Client: The target is a redoxin domain-containing protein from Actinomycetes, possibly a single domain of it.

Target sequence: IRGLHCPVCRKQLSELDKRLTDLREAGVGRVVAVSMESAERSAQLVEQWHLDNLPVAHGLSEEAARDWGLHLSHAIKDGEPDVFNEPGMFVLDQDGTLFWSSVASMPFGRPAVDDLIAGLRFVQKHDYPARGAA

Starting nanobody, numbered sequentially: QVQLVESGGGLVQPGGSLRLSCAASGFTFSDFAMSWVRQAPGEGFEWVSSINLGGSTKDGDSAKGRFTTSRDDAKNTLYLQMSNLQPEDTGVYYCATTVTLGRYRLYLSWGQGTQVTVSS

Consultant: Every structure and binding outcome here is a computed prediction, with no measurement behind it.

Client: The first mutant is Y104H with L108F, both in CDR3. Y104 rests on the target's helical A64, D67 and W68 and hydrogen-bonds to D67, while L108 lies against target P55, V56 and A57. Is it predicted to be better, worse or a tie?

Consultant: Far worse. No reliable bound pose emerges, so there are no new contacts to explain it. The starting design remains the reference, our best so far.

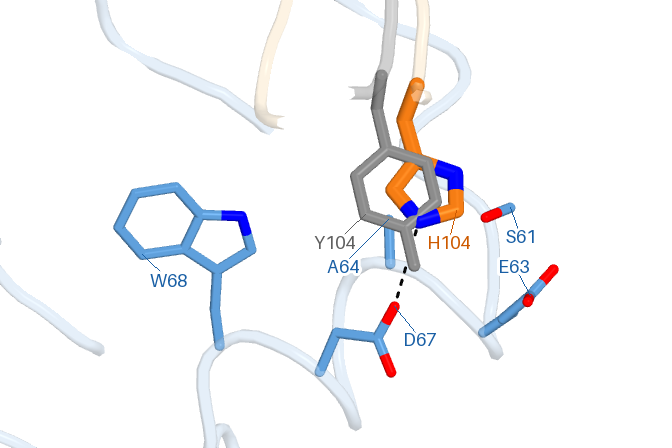
Y104H near target A64, D67 and W68, with the old side chain gray, the new one orange and target residues blue. Throughout, dashed lines are the polar contacts of just the one model drawn; the text follows the consensus of the predictions, so the two can differ.

Client: In CDR3, L106 sits against target V34, A57 and L60, and Y107 hydrogen-bonds to target H58, backbone to backbone. Does L106F with Y107I leave predicted affinity intact?

Consultant: No, it drops sharply, and the complex cannot be placed with confidence. Phenylalanine may be too bulky for that hydrophobic patch, or the loop may miss its tyrosine.

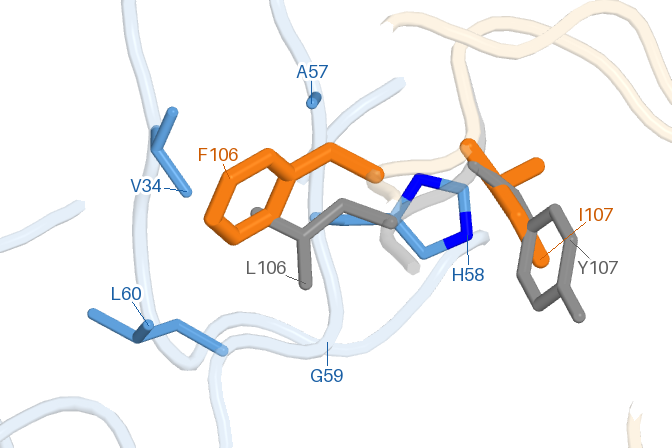
L106F and Y107I beside target V34, A57, H58 and L60.

Client: Binder F32, in CDR1, touches target P55, and Y104 bonds to target D67. What would you anticipate from F32E with Y104H?

Consultant: A steep decline in predicted binding, with no dependable pose. Glutamate may be a poor partner for proline's nonpolar ring, though I cannot separate the two substitutions.

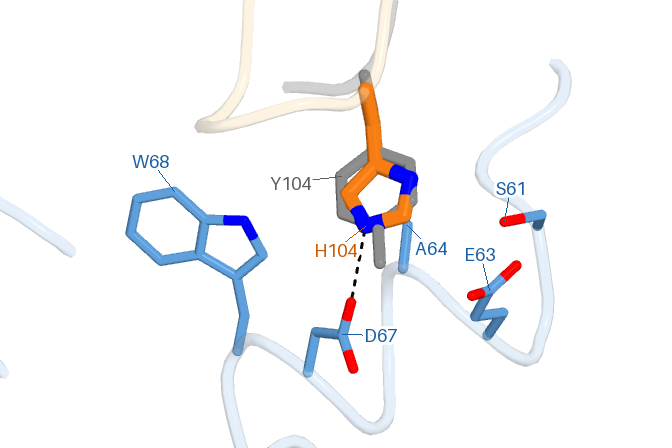
Y104H among target S61, E63, A64, D67 and W68.

Client: R103 in CDR3 forms salt bridges with target E63 and D67, and L108 covers target P55 to A57. Does R103K with L108F strengthen, weaken or preserve binding?

Consultant: Weakens it greatly, by this estimate. Lysine keeps the charge and phenylalanine stays hydrophobic, yet the binding mode becomes uncertain, leaving the cause unclear.

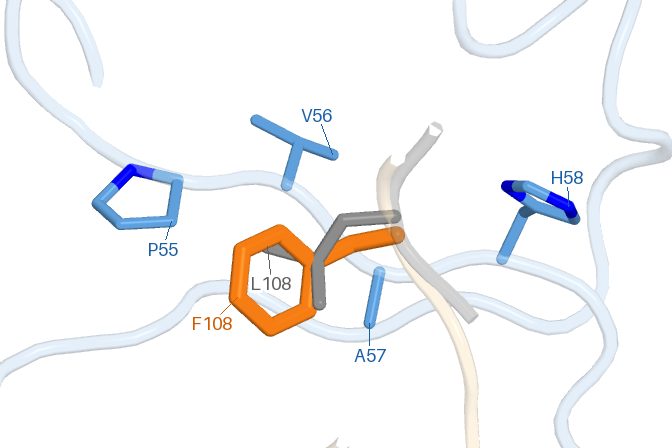
L108F next to target P55, V56, A57 and H58.

Client: L101 in CDR3 leans on target W68, as does Y104. Is L101G with Y104L a stronger or weaker binder than the reference?

Consultant: Predicted to be much weaker, with no trustworthy placement. Glycine has no side chain to lay against tryptophan, and leucine's cannot hydrogen-bond to target D67. Either loss could matter.

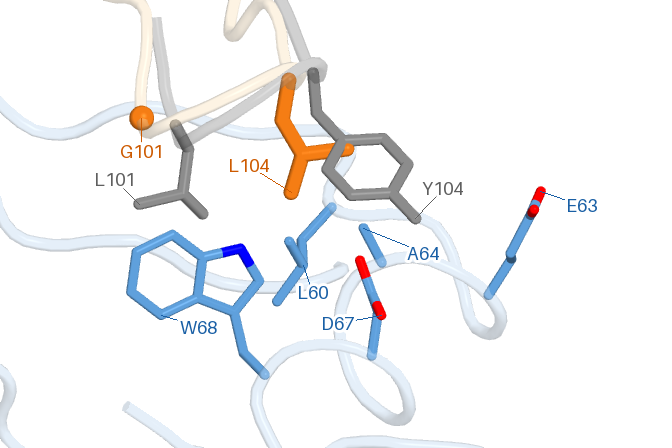
Y104L and L101G near target A64, D67 and W68, overlaid on the reference pose.

Client: Binder F32 and L108 both contact target P55. How would you characterise the impact of F32E with L108F on the bound state?

Consultant: It is heavily destabilised in the model, which settles on no clear pose. Changing both partners of that proline together may be disruptive. The starting design is still the reference.

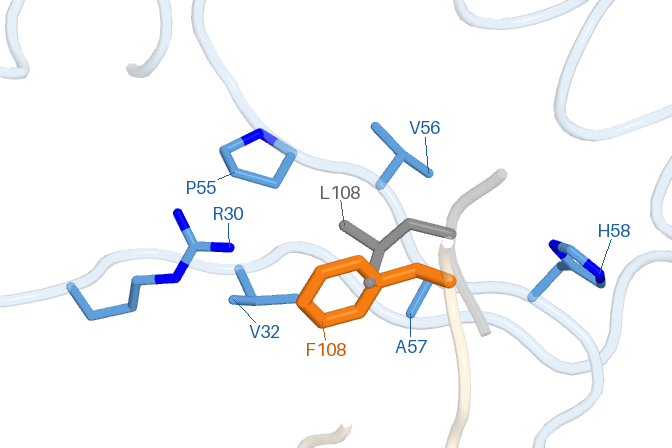
L108F with target R30, V32 and P55 to H58.

Client: V99 in CDR3 touches target V32, and L106 meets target V34, A57 and L60. Is V99E with L106V better, worse or a tie?

Consultant: Far better, as predicted. E99 still contacts V32 and adds packing and a salt bridge with target R30, while V106 keeps leucine's partners. Binder Y104 also gains contact with target E63, and Y107 now packs against H58. The charge pairing plausibly helps, and the smaller valine may let the loop settle, but neither is isolated. This mutant becomes the reference.

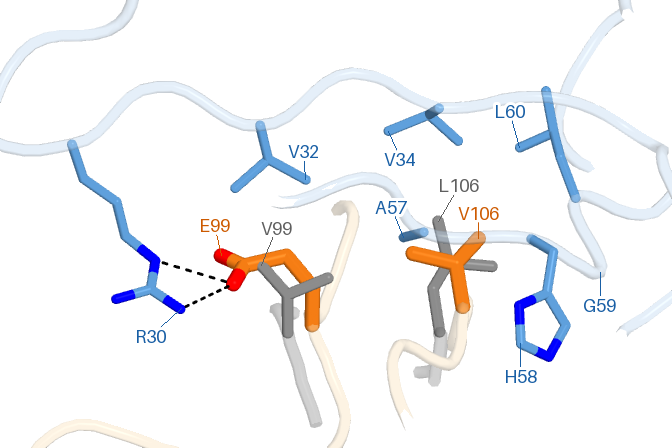
V99E and L106V near target R30, V32, V34, A57 and L60.

Client: Y104 now lies along target E63, A64 and D67, still bonded to D67, and its neighbour R105 only grazes target G59. Does Y104L with R105K leave affinity intact?

Consultant: No, predicted affinity falls a long way, and the pose is unresolved. Since R105 makes so little contact, I suspect the leucine, which offers no donor to that acidic helix.

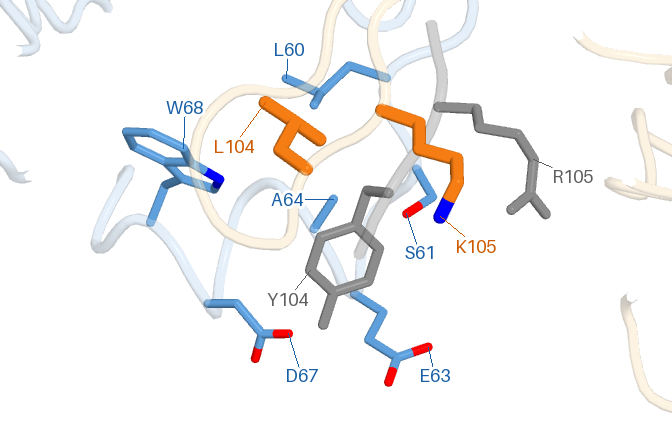
Y104L and R105K near target S61, E63, A64 and D67.

Client: V106 occupies the target's V34, A57 and L60 patch, and Y107 both bonds to and rests on target H58. What would you expect from V106L with Y107G?

Consultant: A large predicted decline, without a credible pose. Leucine was accommodated in the starting design, so glycine may be the greater problem: its flexibility could loosen the backbone pairing with H58.

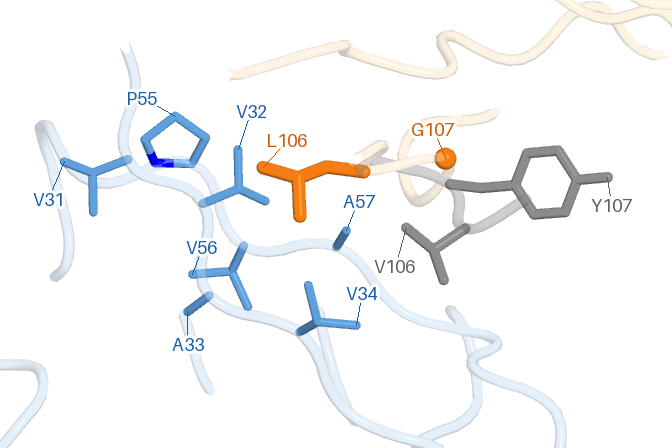
V106L and Y107G overlaid on the reference pose, with target V31 to V34 and P55 to A57.

Client: Y104 bonds to target D67, and V106 sits against target V34, A57 and L60. What is your best estimate for Y104R with V106F?

Consultant: Binding weakens severely, by this estimate, and no convincing complex forms. Arginine might seem suited to an acidic helix, but both mutants with F106 have now fared poorly, which suggests crowding there.

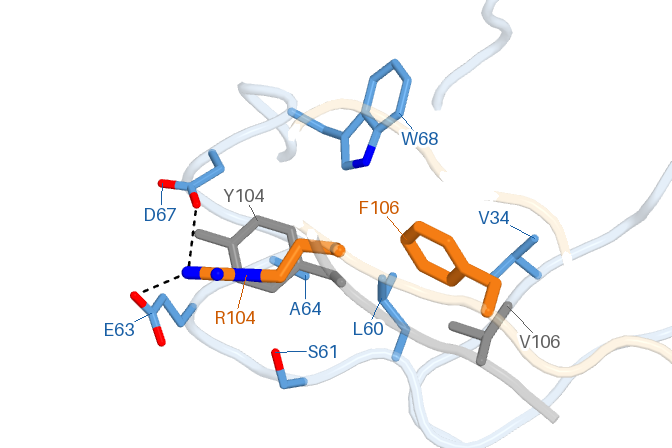
Y104R and V106F near target V34, L60, E63 and D67.

Client: D31 in CDR1 just brushes target R30, while L108 covers target P55 to A57. Is D31E with L108E stronger or weaker than the reference?

Consultant: Much weaker in the prediction, with its position on the target left uncertain. D31E is chemically mild, so the likelier cost is putting a charge at 108, against nonpolar residues.

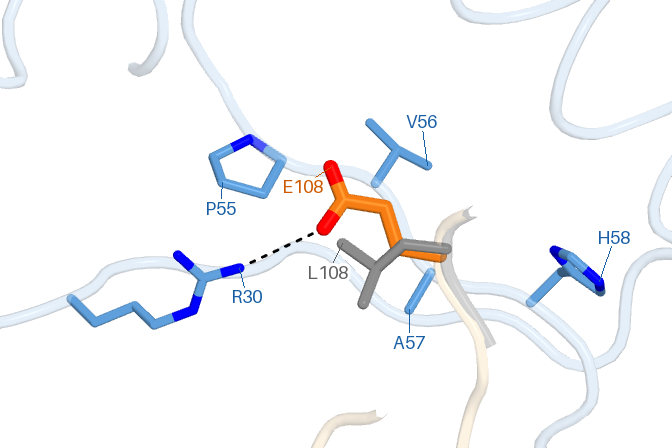
L108E beside target R30, P55, V56 and A57.

Client: V106 and L108 both contact target A57, with V106 also on V34 and L60, and L108 on P55 and V56. How does V106A with L108F affect the bound state?

Consultant: It is stabilised in the model. F108 keeps leucine's partners and also reaches target V32. A106 only skims target V34, A57, H58 and L60, and binder F32 loses a contact with target R30.

Every earlier mutant with L108F carried L106 and V99 and ranked poorly. Perhaps shrinking 106 makes room for the ring, though E99 or the other accompanying substitutions could explain the difference. This is the new reference.

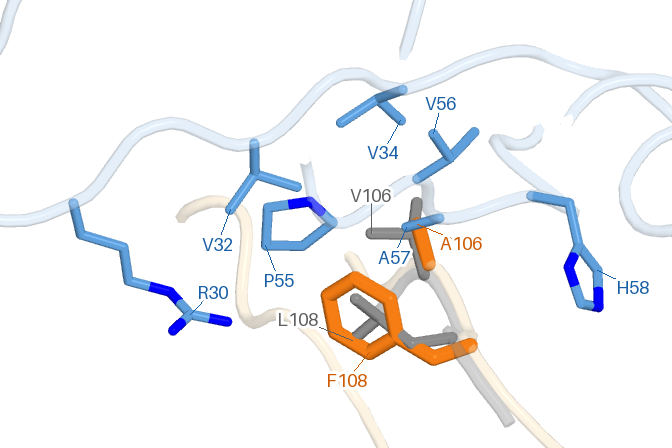
L108F and V106A with target V32, V34 and P55 to H58.

Client: Here R103 forms a salt bridge with target E63, and Y104 lies on target E63, A64 and D67, hydrogen-bonded to D67. Is R103K with Y104H better, worse or a tie?

Consultant: Predicted to be better. K103 pairs with D67 instead of E63, while H104 keeps tyrosine's packing and hydrogen bond. A positive charge and a polar ring plausibly suit this acidic helix, but such similar contacts do not really explain the gain. Both substitutions appeared in poor mutants of the starting design, so their effect seems to depend on context. The pair is carried into the reference.

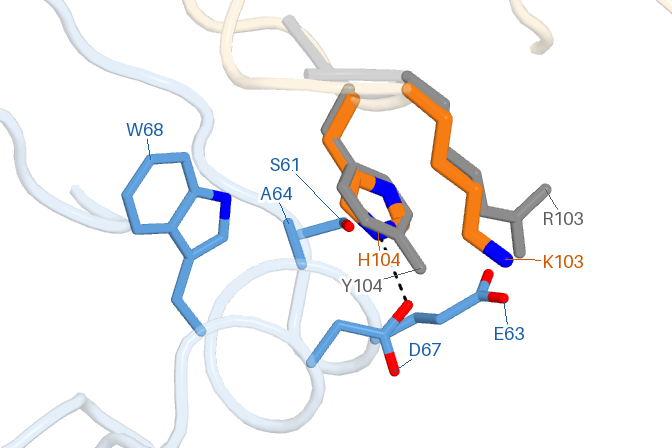
Y104H and R103K beside target E63, A64, D67 and W68.

Client: A106 lightly touches the target around V34 and L60, and Y107 holds target H58 through backbone hydrogen bonds. Does A106L with Y107E leave affinity intact?

Consultant: No, computed affinity drops steeply, with no well-defined pose. Leucine may crowd the loop now that F108 is present, or glutamate may support the backbone pairing less well than tyrosine.

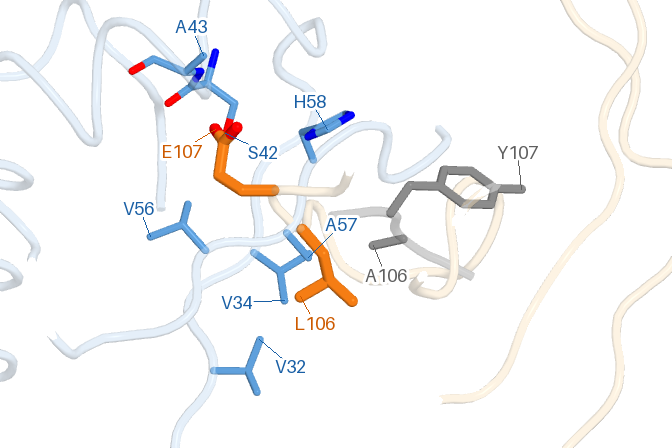
A106L and Y107E overlaid on the reference pose, with target V32, V34 and V56 to H58.

Client: Y107 pairs with target H58, and F108 covers target V32, P55, V56 and A57. What would you anticipate from Y107M with F108G?

Consultant: A major decline in predicted binding. M107 retains the backbone bonds to H58, and G108 makes its own backbone hydrogen bond there, but the ring's packing is gone. That loss is the likeliest cause, suggesting that backbone bonds alone do not suffice.

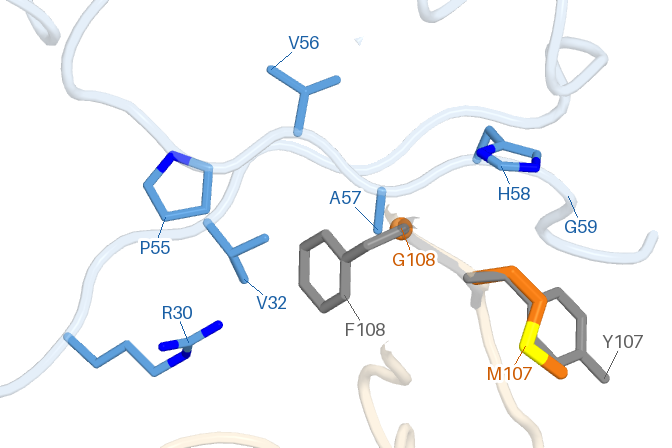
F108G and Y107M near target V32 and P55 to H58.

Client: Which design is best overall?

Consultant: The one carrying V99E, R103K, Y104H, L106A and L108F. It is predicted to bind far better than the starting design, with a confidently modelled interface.

Final sequence: QVQLVESGGGLVQPGGSLRLSCAASGFTFSDFAMSWVRQAPGEGFEWVSSINLGGSTKDGDSAKGRFTTSRDDAKNTLYLQMSNLQPEDTGVYYCATTETLGKHRAYFSWGQGTQVTVSS

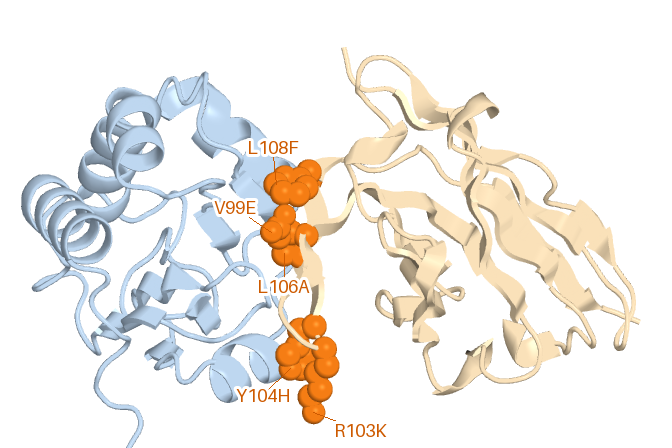
The whole final complex, with the target pale blue, the binder pale orange and side chains that differ from the start as orange spheres.

Client: So what does this target want from a binder?

Consultant: The predictions favor an interface carried mainly by CDR3. They favor an acidic residue at 99 facing target R30, and a hydrophobic one at 101 on target W68, where L101 also makes a backbone hydrogen bond. Against the helix bearing target E63 and D67, they favor a positive charge at 103 and a hydrogen-bonding ring at 104.

Along the target's strand, they favor a small side chain at 106 together with phenylalanine at 108, covering target V32 and P55 to A57. Y107 and framework W110 hydrogen-bond to target H58 and look worth keeping, as every mutant replacing Y107 ranked far worse.

The predictions disfavor mutants with phenylalanine at 106, leucine or arginine at 104, glutamate at binder position 32 or 108, or glycine at 101, 107 or 108. All substitutions came in pairs, so these are tendencies, and one that fares poorly in one background can belong to an improvement in another.